Engineer: The target is a protein-tyrosine-phosphatase from Pseudoalteromonas: MKVMFVCLGNICRSPTAHGIAIKLIRDSQLNQVTVTSSGTASYHVGSPPDKRATEYALSKGVDLSVLRAQQLQKADFYEQDLILVMDQSNYENALALRPADATAKVEKLLWYYPNCPFEDVPDPYYGEDEGFAQVFHLCEVAITHLLEDISKTR

The starting design is a 69-residue minibinder: SEEERRNRRLSLELYRKAKRLHKRMKREGKSKEEMKRLIKVMSEAYDLTPELEFDKAFKLVDDFEKEVF

Co-folded model of the target and the binder:
């Protein structure tokens, strides 16, 4: 099963989700699941994740350093099984790009967080360091449940 | 259910409280070390919310607030 995490720039939120998923897949030996990430915009393509996101994730045992920003493309909607967006704007932009005959499902990441108090993963880019802790927590809970759901359908 | 609504409300209250505390500490010029300690406290408190351990989560934040003010 191929899963792609998507945010705006692919330097804060979706790399955090991507790195968490890599670690949880490895720790649970879920070899049938592969993950990647992208952004709806192109202006950070090729960049490593935001330093603040990288430092916070590392403090939680998640290494983002090898990840590089890429842009969500029409081909992804044929290659991926599941595209998980961070917020409503990402959702709308992904659906606007999605070809009518594509097979990928586009969903919000937080739909996998039972009783989540938030609709969206907030963008921490213009905020303070506490936003990265919030982003990490929201992603971690949602992805834990996502991987549990995937493992039960097998 | 009423229980699910209560848990969602308590989670929101915790996030809002931690965010307000962070803003206050930044505004009052708390040290980098104190801000890092807050982030660790927030991480620990947030990790308790899926466990439904809200009393413990709020206590962690409240105790830290009293320590720094």
């Amino acid at each position: 099963m191929k899963v792609m995490f998507v945010c705006l720039g692919n330097i804060c939120r979706s790399p955090t989700a991507h790195g968490i998923a890599i670690k949880l897949i490895r720790d649970s030996q879920l070899n049938q699941v592969t993950v990647t990430s992208s952004g709806t915009a192109s202006y950070h393509v090729g960049s490593p994740p935001d330093k603040r996101a990288t430092e916070y994730a590392l403090s939680k045992g998640v290494d983002l350093s090898v990840l590089r920003a890429q842009q969500l493309q029409k081909a992804d909607f044929y290659e991926q099984d599941l595209i998980l967006v961070m917020d409503q704007s990402n959702y709308e932009n992904a659906l606007a790009l999605r070809p009518a005959d594509a097979t990928a499902k586009v969903e919000k990441l937080l739909w996998y967080y039972p009783n989540c108090p938030f609709e969206d993963v907030p963008d921490p880019y213009y905020g303070e360091d506490e936003g990265f802790a919030q982003v990490f927590h929201l992603c971690e809970v949602a992805i834990t449940h996502l991987l549990e759901d995937i493992s039960k359908t097998r | 259910s009423e229980e699910e609504r209560r848990n969602r409300r308590l989670s929101l209250e915790l996030y809002r409280k931690a965010k307000r505390l962070h803003k206050r500490m930044k505004r009052e010029g708390k040290s980098k070390e104190e801000m890092k300690r807050l982030i660790k406290v927030m991480s620990e408190a947030y990790d308790l919310t899926p466990e439904l351990e809200f009393d413990k989560a709020f206590k962690l934040v409240d105790d830290f607030e009293k320590e720094v003010f």

How does it sit?

Analyst: Binder helix 1 runs along the target's N115–F118 loop and reaches its acidic E128, D129 and E130. Helix 2 lies against target Y56, K60 and H137, while helix 3 stays off the interface. Every structure, and every gain, loss or tie in binding, is computed rather than measured.

Engineer: Take S43→D, E51→K and F58→L together. Is that variant predicted to bind more strongly or more weakly than the incumbent, our best design so far?

Analyst: Far more weakly. Binder S43, on helix 2, hydrogen-bonds to target Y56 and K60, whereas E51 and F58 have no regular target partners. Aspartate might seem to suit a lysine neighbour, yet the variant finds no reliable placement. Any of the three replacements could be responsible.

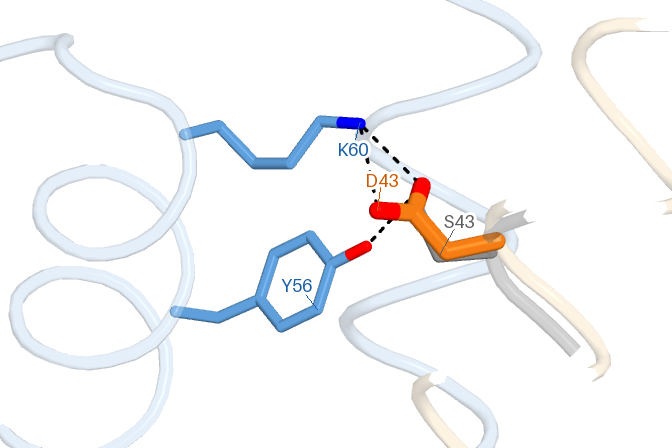
S43→D beside target Y56 and K60, with the old side chain gray, the new one orange and target residues blue. Dashes in these pictures mark polar contacts in a single prediction; some don't hold up in repeat predictions, and the text doesn't count them.

Engineer: Does a variant with S11→T, L12→Q and S43→R outperform the incumbent?

Analyst: No, it is predicted to underperform badly. On helix 1, S11 and L12 rest against target P117, and L12 also meets F118. Glutamine puts a polar group on that greasy patch, and arginine at 43 brings positive charge toward target K60. Either could hurt, but the variant's position is too uncertain to tell.

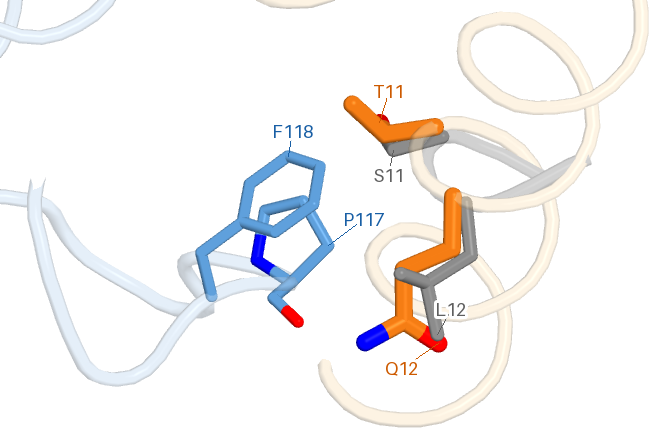
L12→Q and S11→T laid onto the earlier design's pose, with target P117 and F118.

Engineer: In brief, what is the predicted effect of K19→N on binding?

Analyst: Strongly negative. K19, on helix 1, only grazes target E130, yet with asparagine no dependable binding arrangement emerges. So slight a contact doesn't explain this. The lysine's charge may complement the acidic patch from a distance, and asparagine also favors helices less.

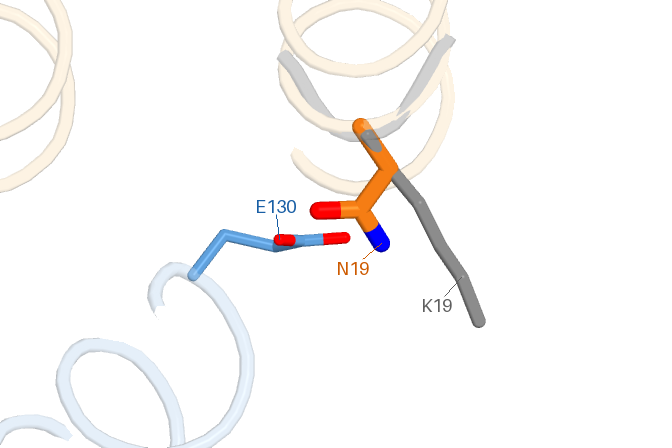
K19→N near target E130.

Engineer: What is the net effect of S11→Y, H22→Y and M42→I?

Analyst: A large predicted gain in binding, making this the incumbent. Where serine meets only target P117, Y11 also reaches F118, H137 and L138 and hydrogen-bonds to Q134. A tyrosine offers both a broad ring and a polar tip for such a mixed surface. Y22 lies along target E128–E130, without histidine's hydrogen bond to D129, and I42 on helix 2 merely brushes E130 and A133.

Elsewhere, binder E4 and R8 gain hydrogen bonds to target N115, while Y15 loses its bond to H137. Y11 looks the likeliest contributor, but the replacements arrive together.

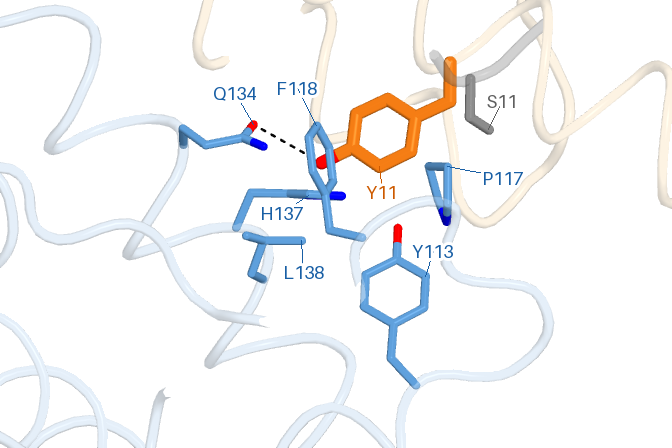
S11→Y among target Y113, P117, F118, Q134, H137 and L138.

Engineer: Is binding enhanced by R8→K, I39→L and Y46→F?

Analyst: No, it is predicted to be greatly diminished. On helix 1, K8 stays against target N115 and P117 but lacks arginine's hydrogen bond to N115. On helix 2, L39 loses isoleucine's contact with target Y56. F46, having no hydroxyl, gives up the bond to Q134, along with contact with A133. Each conservative replacement sheds something, and the losses may add up.

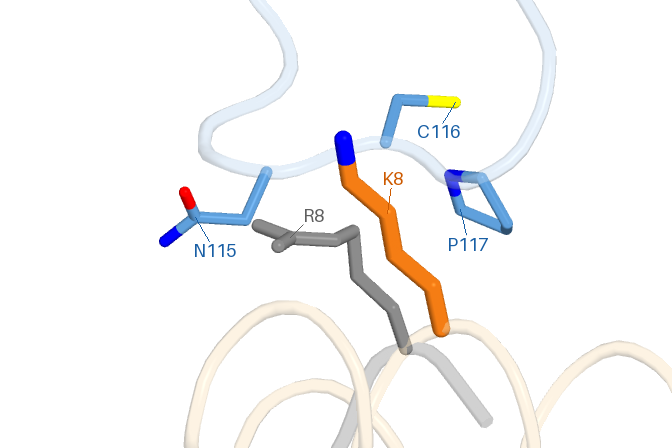
R8→K beside target N115, C116 and P117.

Engineer: With Y15→W, Y22→K and S43→Y, do the predictions give a stronger binder or a weaker one?

Analyst: A much weaker one, with no trustworthy pose. In the incumbent, Y15 on helix 1 sits against target F118 and Q134, Y22 covers the acidic stretch, and S43 nestles by Y56 and K60. Larger rings at 15 and 43 may crowd the interface, and lysine removes the flat surface at 22, though their effects can't be separated.

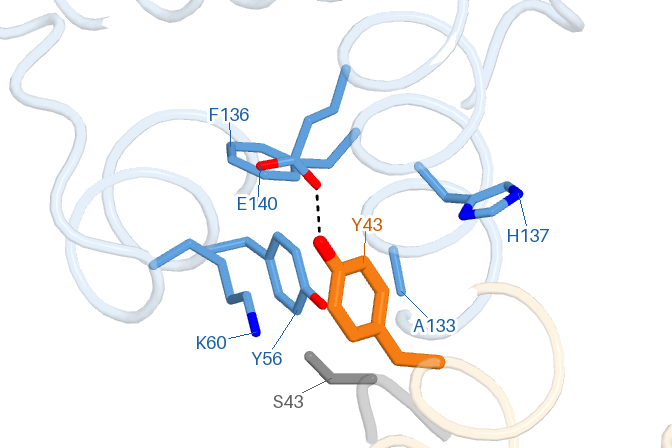
S43→Y with target Y56, K60, A133, F136, H137 and E140.

Engineer: Does the variant carrying Y11→S, Y22→K and R24→K beat the incumbent?

Analyst: No, it is expected to fall far short, and it doesn't dock convincingly. Serine cannot span target P117 to L138 as Y11 does. Lysine at 22 looks complementary to E128–E130, but any attraction fails to compensate here. R24, on helix 1, has no lasting target contact, so I suspect the lost tyrosines.

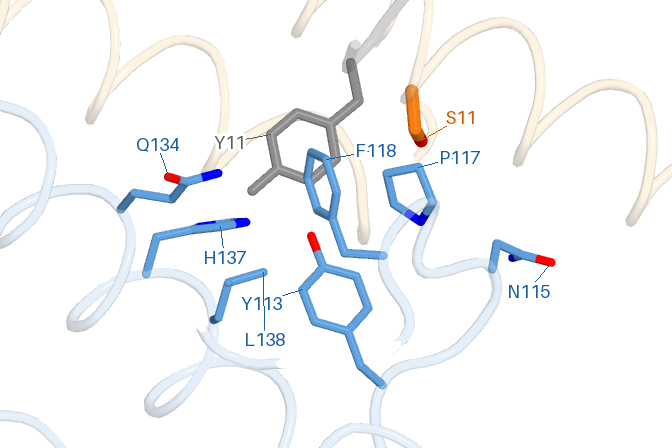
Y11→S with target P117, F118, Q134, H137 and L138.

Engineer: What effect is K26→T expected to have on binding?

Analyst: A sharply negative one. K26, toward the end of helix 1, leans on target E128 and forms a salt bridge with it. Threonine is short and uncharged, and keeps no stable contact. As this is the only replacement, the ion pair probably matters a good deal.

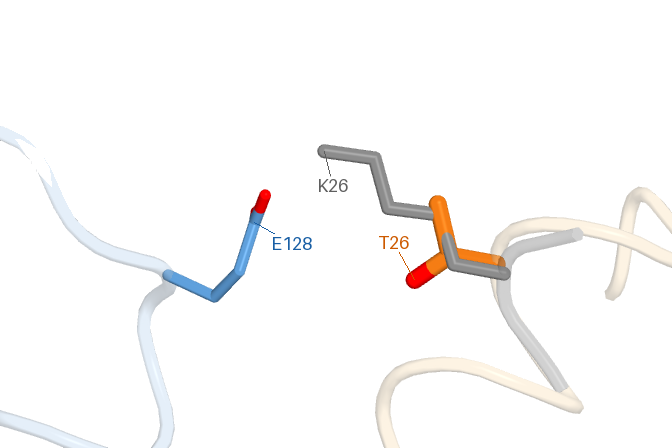
K26→T near target E128.

Engineer: What is the net result when the incumbent receives P50→F?

Analyst: A predicted gain in binding, so this variant takes over as incumbent. Proline, on helix 2, touches target H137, whereas phenylalanine reaches V141 and T144. Covering their methyl groups with a nonpolar ring plausibly explains the gain, and removing proline may also ease the helix. It comes despite binder E4 and R8 losing their hydrogen bonds to target N115.

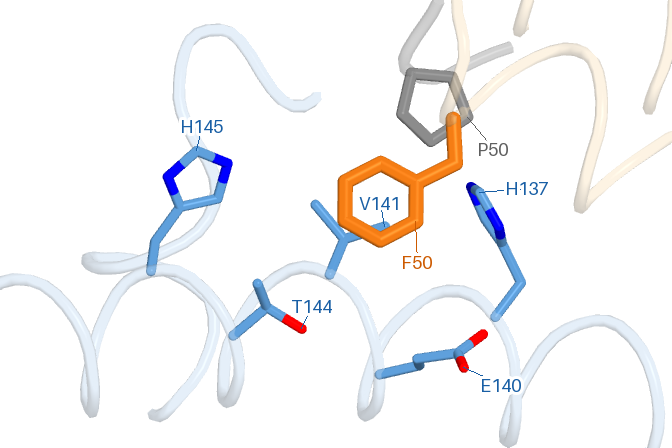
P50→F with target H137, E140, V141, T144 and H145.

Engineer: Do R8→Y, K19→E and Y46→R improve binding?

Analyst: No, predicted binding drops steeply, and no credible complex forms. R8 gives up its place against target P117 to a stiffer side chain. Position 46 loses the tyrosine that lies on A133, Q134 and H137 and hydrogen-bonds to Q134. Glutamate at 19 puts negative charge near target E130, which fits the earlier hint that lysine helps there, without proving it.

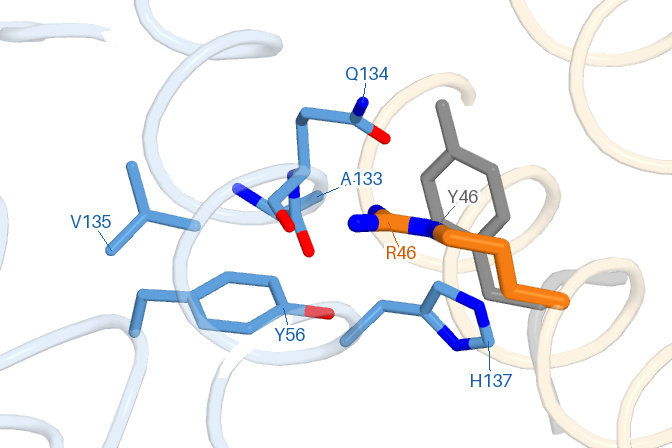
Y46→R laid onto the earlier design's pose, with target Y56, A133, Q134, V135 and H137.

Engineer: Which describes the E4→R variant, stronger than the incumbent or weaker?

Analyst: Weaker, by prediction. Near the start of helix 1, both side chains touch target N115, so the contacts offer no explanation. Glutamate generally suits a helix's amino end, and arginine adds positive charge to an already arginine-rich stretch, so the cost may lie within the binder.

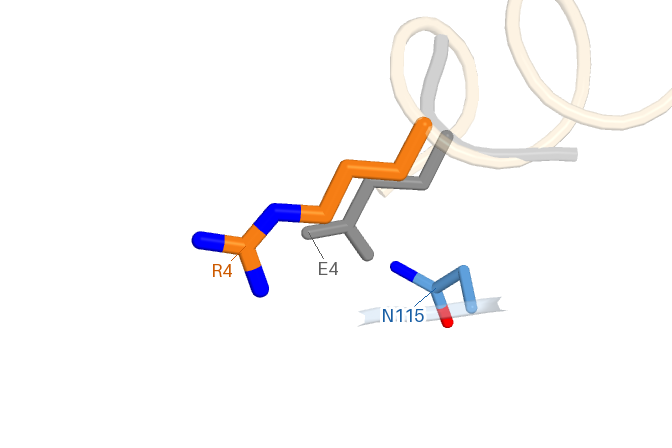
E4→R beside target N115.

Engineer: Does D55→E outperform the incumbent at binding?

Analyst: No, they are predicted to perform about alike, and the incumbent stays. Position 55 is on helix 3, where neither acid engages the target, and the charge is preserved. Binder Y22 slips away from target D129 at no evident cost.

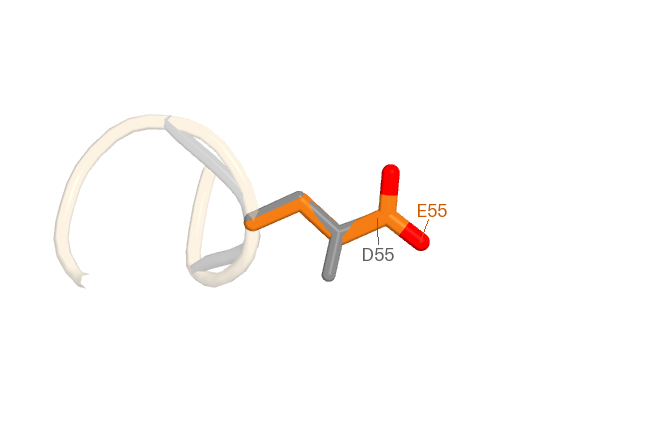
D55→E, with no target residue close enough to be drawn.

Engineer: In a word or two, what does S43→L do to predicted binding?

Analyst: Heavy damage. Serine fits against target Y56 and hydrogen-bonds to it and K60. Leucine is bulkier and cannot make those bonds, and the variant has no well-defined position on the target. The aspartate, arginine and tyrosine variants also fare badly, though with other replacements present. I infer that this site wants a small hydroxyl side chain.

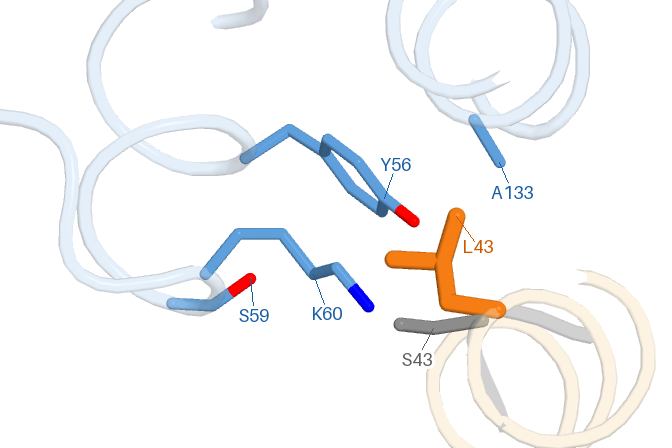
S43→L laid onto the earlier design's pose, with target Y56, S59, K60 and A133.

Engineer: What is the net effect of R24→K alone?

Analyst: Essentially none on predicted binding, so the incumbent is unchanged. Neither side chain holds on to the target from this spot on helix 1, and both are positive. That strengthens the suspicion that losing one or both tyrosines sinks the earlier variant containing R24→K.

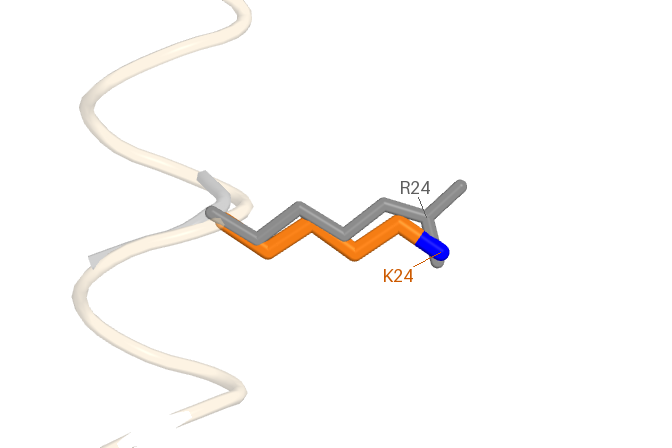
R24→K, with no target residue near enough to be drawn.

Engineer: Is binding enhanced when E4→R comes with F58→L and V61→I?

Analyst: No, it is diminished in the prediction. R4 still touches target N115 and now makes a backbone hydrogen bond to it, while positions 58 and 61 on helix 3 remain clear of the target. The result resembles E4→R alone, so the helix 3 replacements show no obvious further effect.

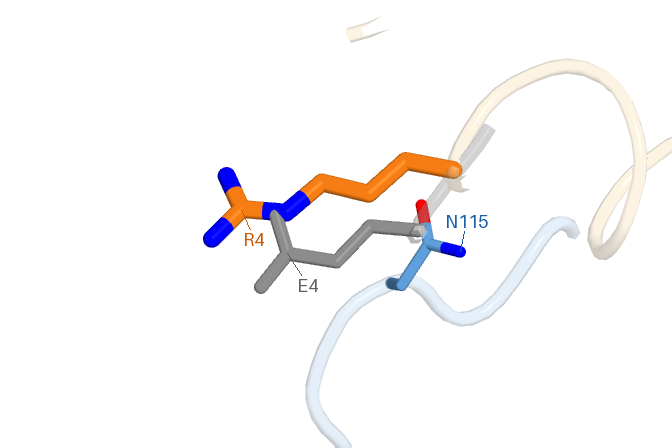
E4→R next to target N115.

Engineer: Do Y11→L, Y22→H and F50→Y make a stronger or a weaker binder?

Analyst: A far weaker one is predicted. L11 meets target Y113 and P117, but loses F118, H137, L138 and the hydrogen bond to Q134. H22 keeps E128 and E130 but not D129, and Y50 keeps V141 but not T144. Binder Y15 picks up target L138, while Y46 loses its bond to Q134. Position 11 sheds the most, although the blame may be shared.

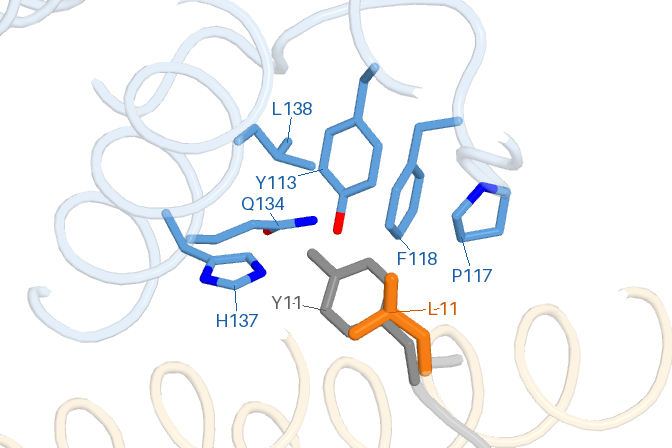
Y11→L among target Y113, P117, F118, Q134, H137 and L138.

Engineer: Which design comes out best overall?

Analyst: The one carrying S11→Y, H22→Y, M42→I and P50→F. It has a confidently modelled interface and is predicted to bind far better than the start: SEEERRNRRLYLELYRKAKRLYKRMKREGKSKEEMKRLIKVISEAYDLTFELEFDKAFKLVDDFEKEVF

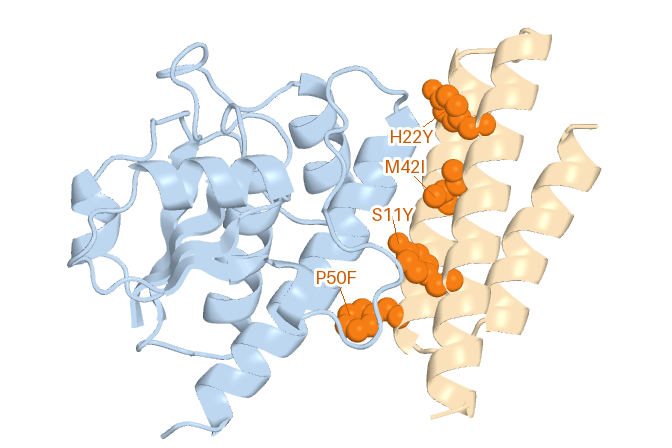
The whole final complex, target pale blue and binder pale orange, with side chains that differ from the start as orange spheres.

Engineer: What does this target want from a binder?

Analyst: Single replacements give the clearest guidance. The predictions favor a small hydroxyl at binder position 43 for target Y56 and K60, a long positive side chain at 26 for E128, and a nonpolar ring at 50 for V141 and T144. They also prefer lysine at 19 and glutamate at 4, for less certain reasons.

Grouped replacements point to tyrosine at 11, bridging the P117–F118 loop and the Q134–L138 helix, at 22 along E128–E130, and at 46, bonding to Q134. Binder R8, L12, Y15 and I39 fill out the interface, with D47 pairing with target K60.

The predictions argue against bulk at 43, shrinking the interface tyrosines, and removing positive charge near the target's acidic patch. Like-for-like replacements at 24 and 55, away from the target, appear tolerated but bring no benefit.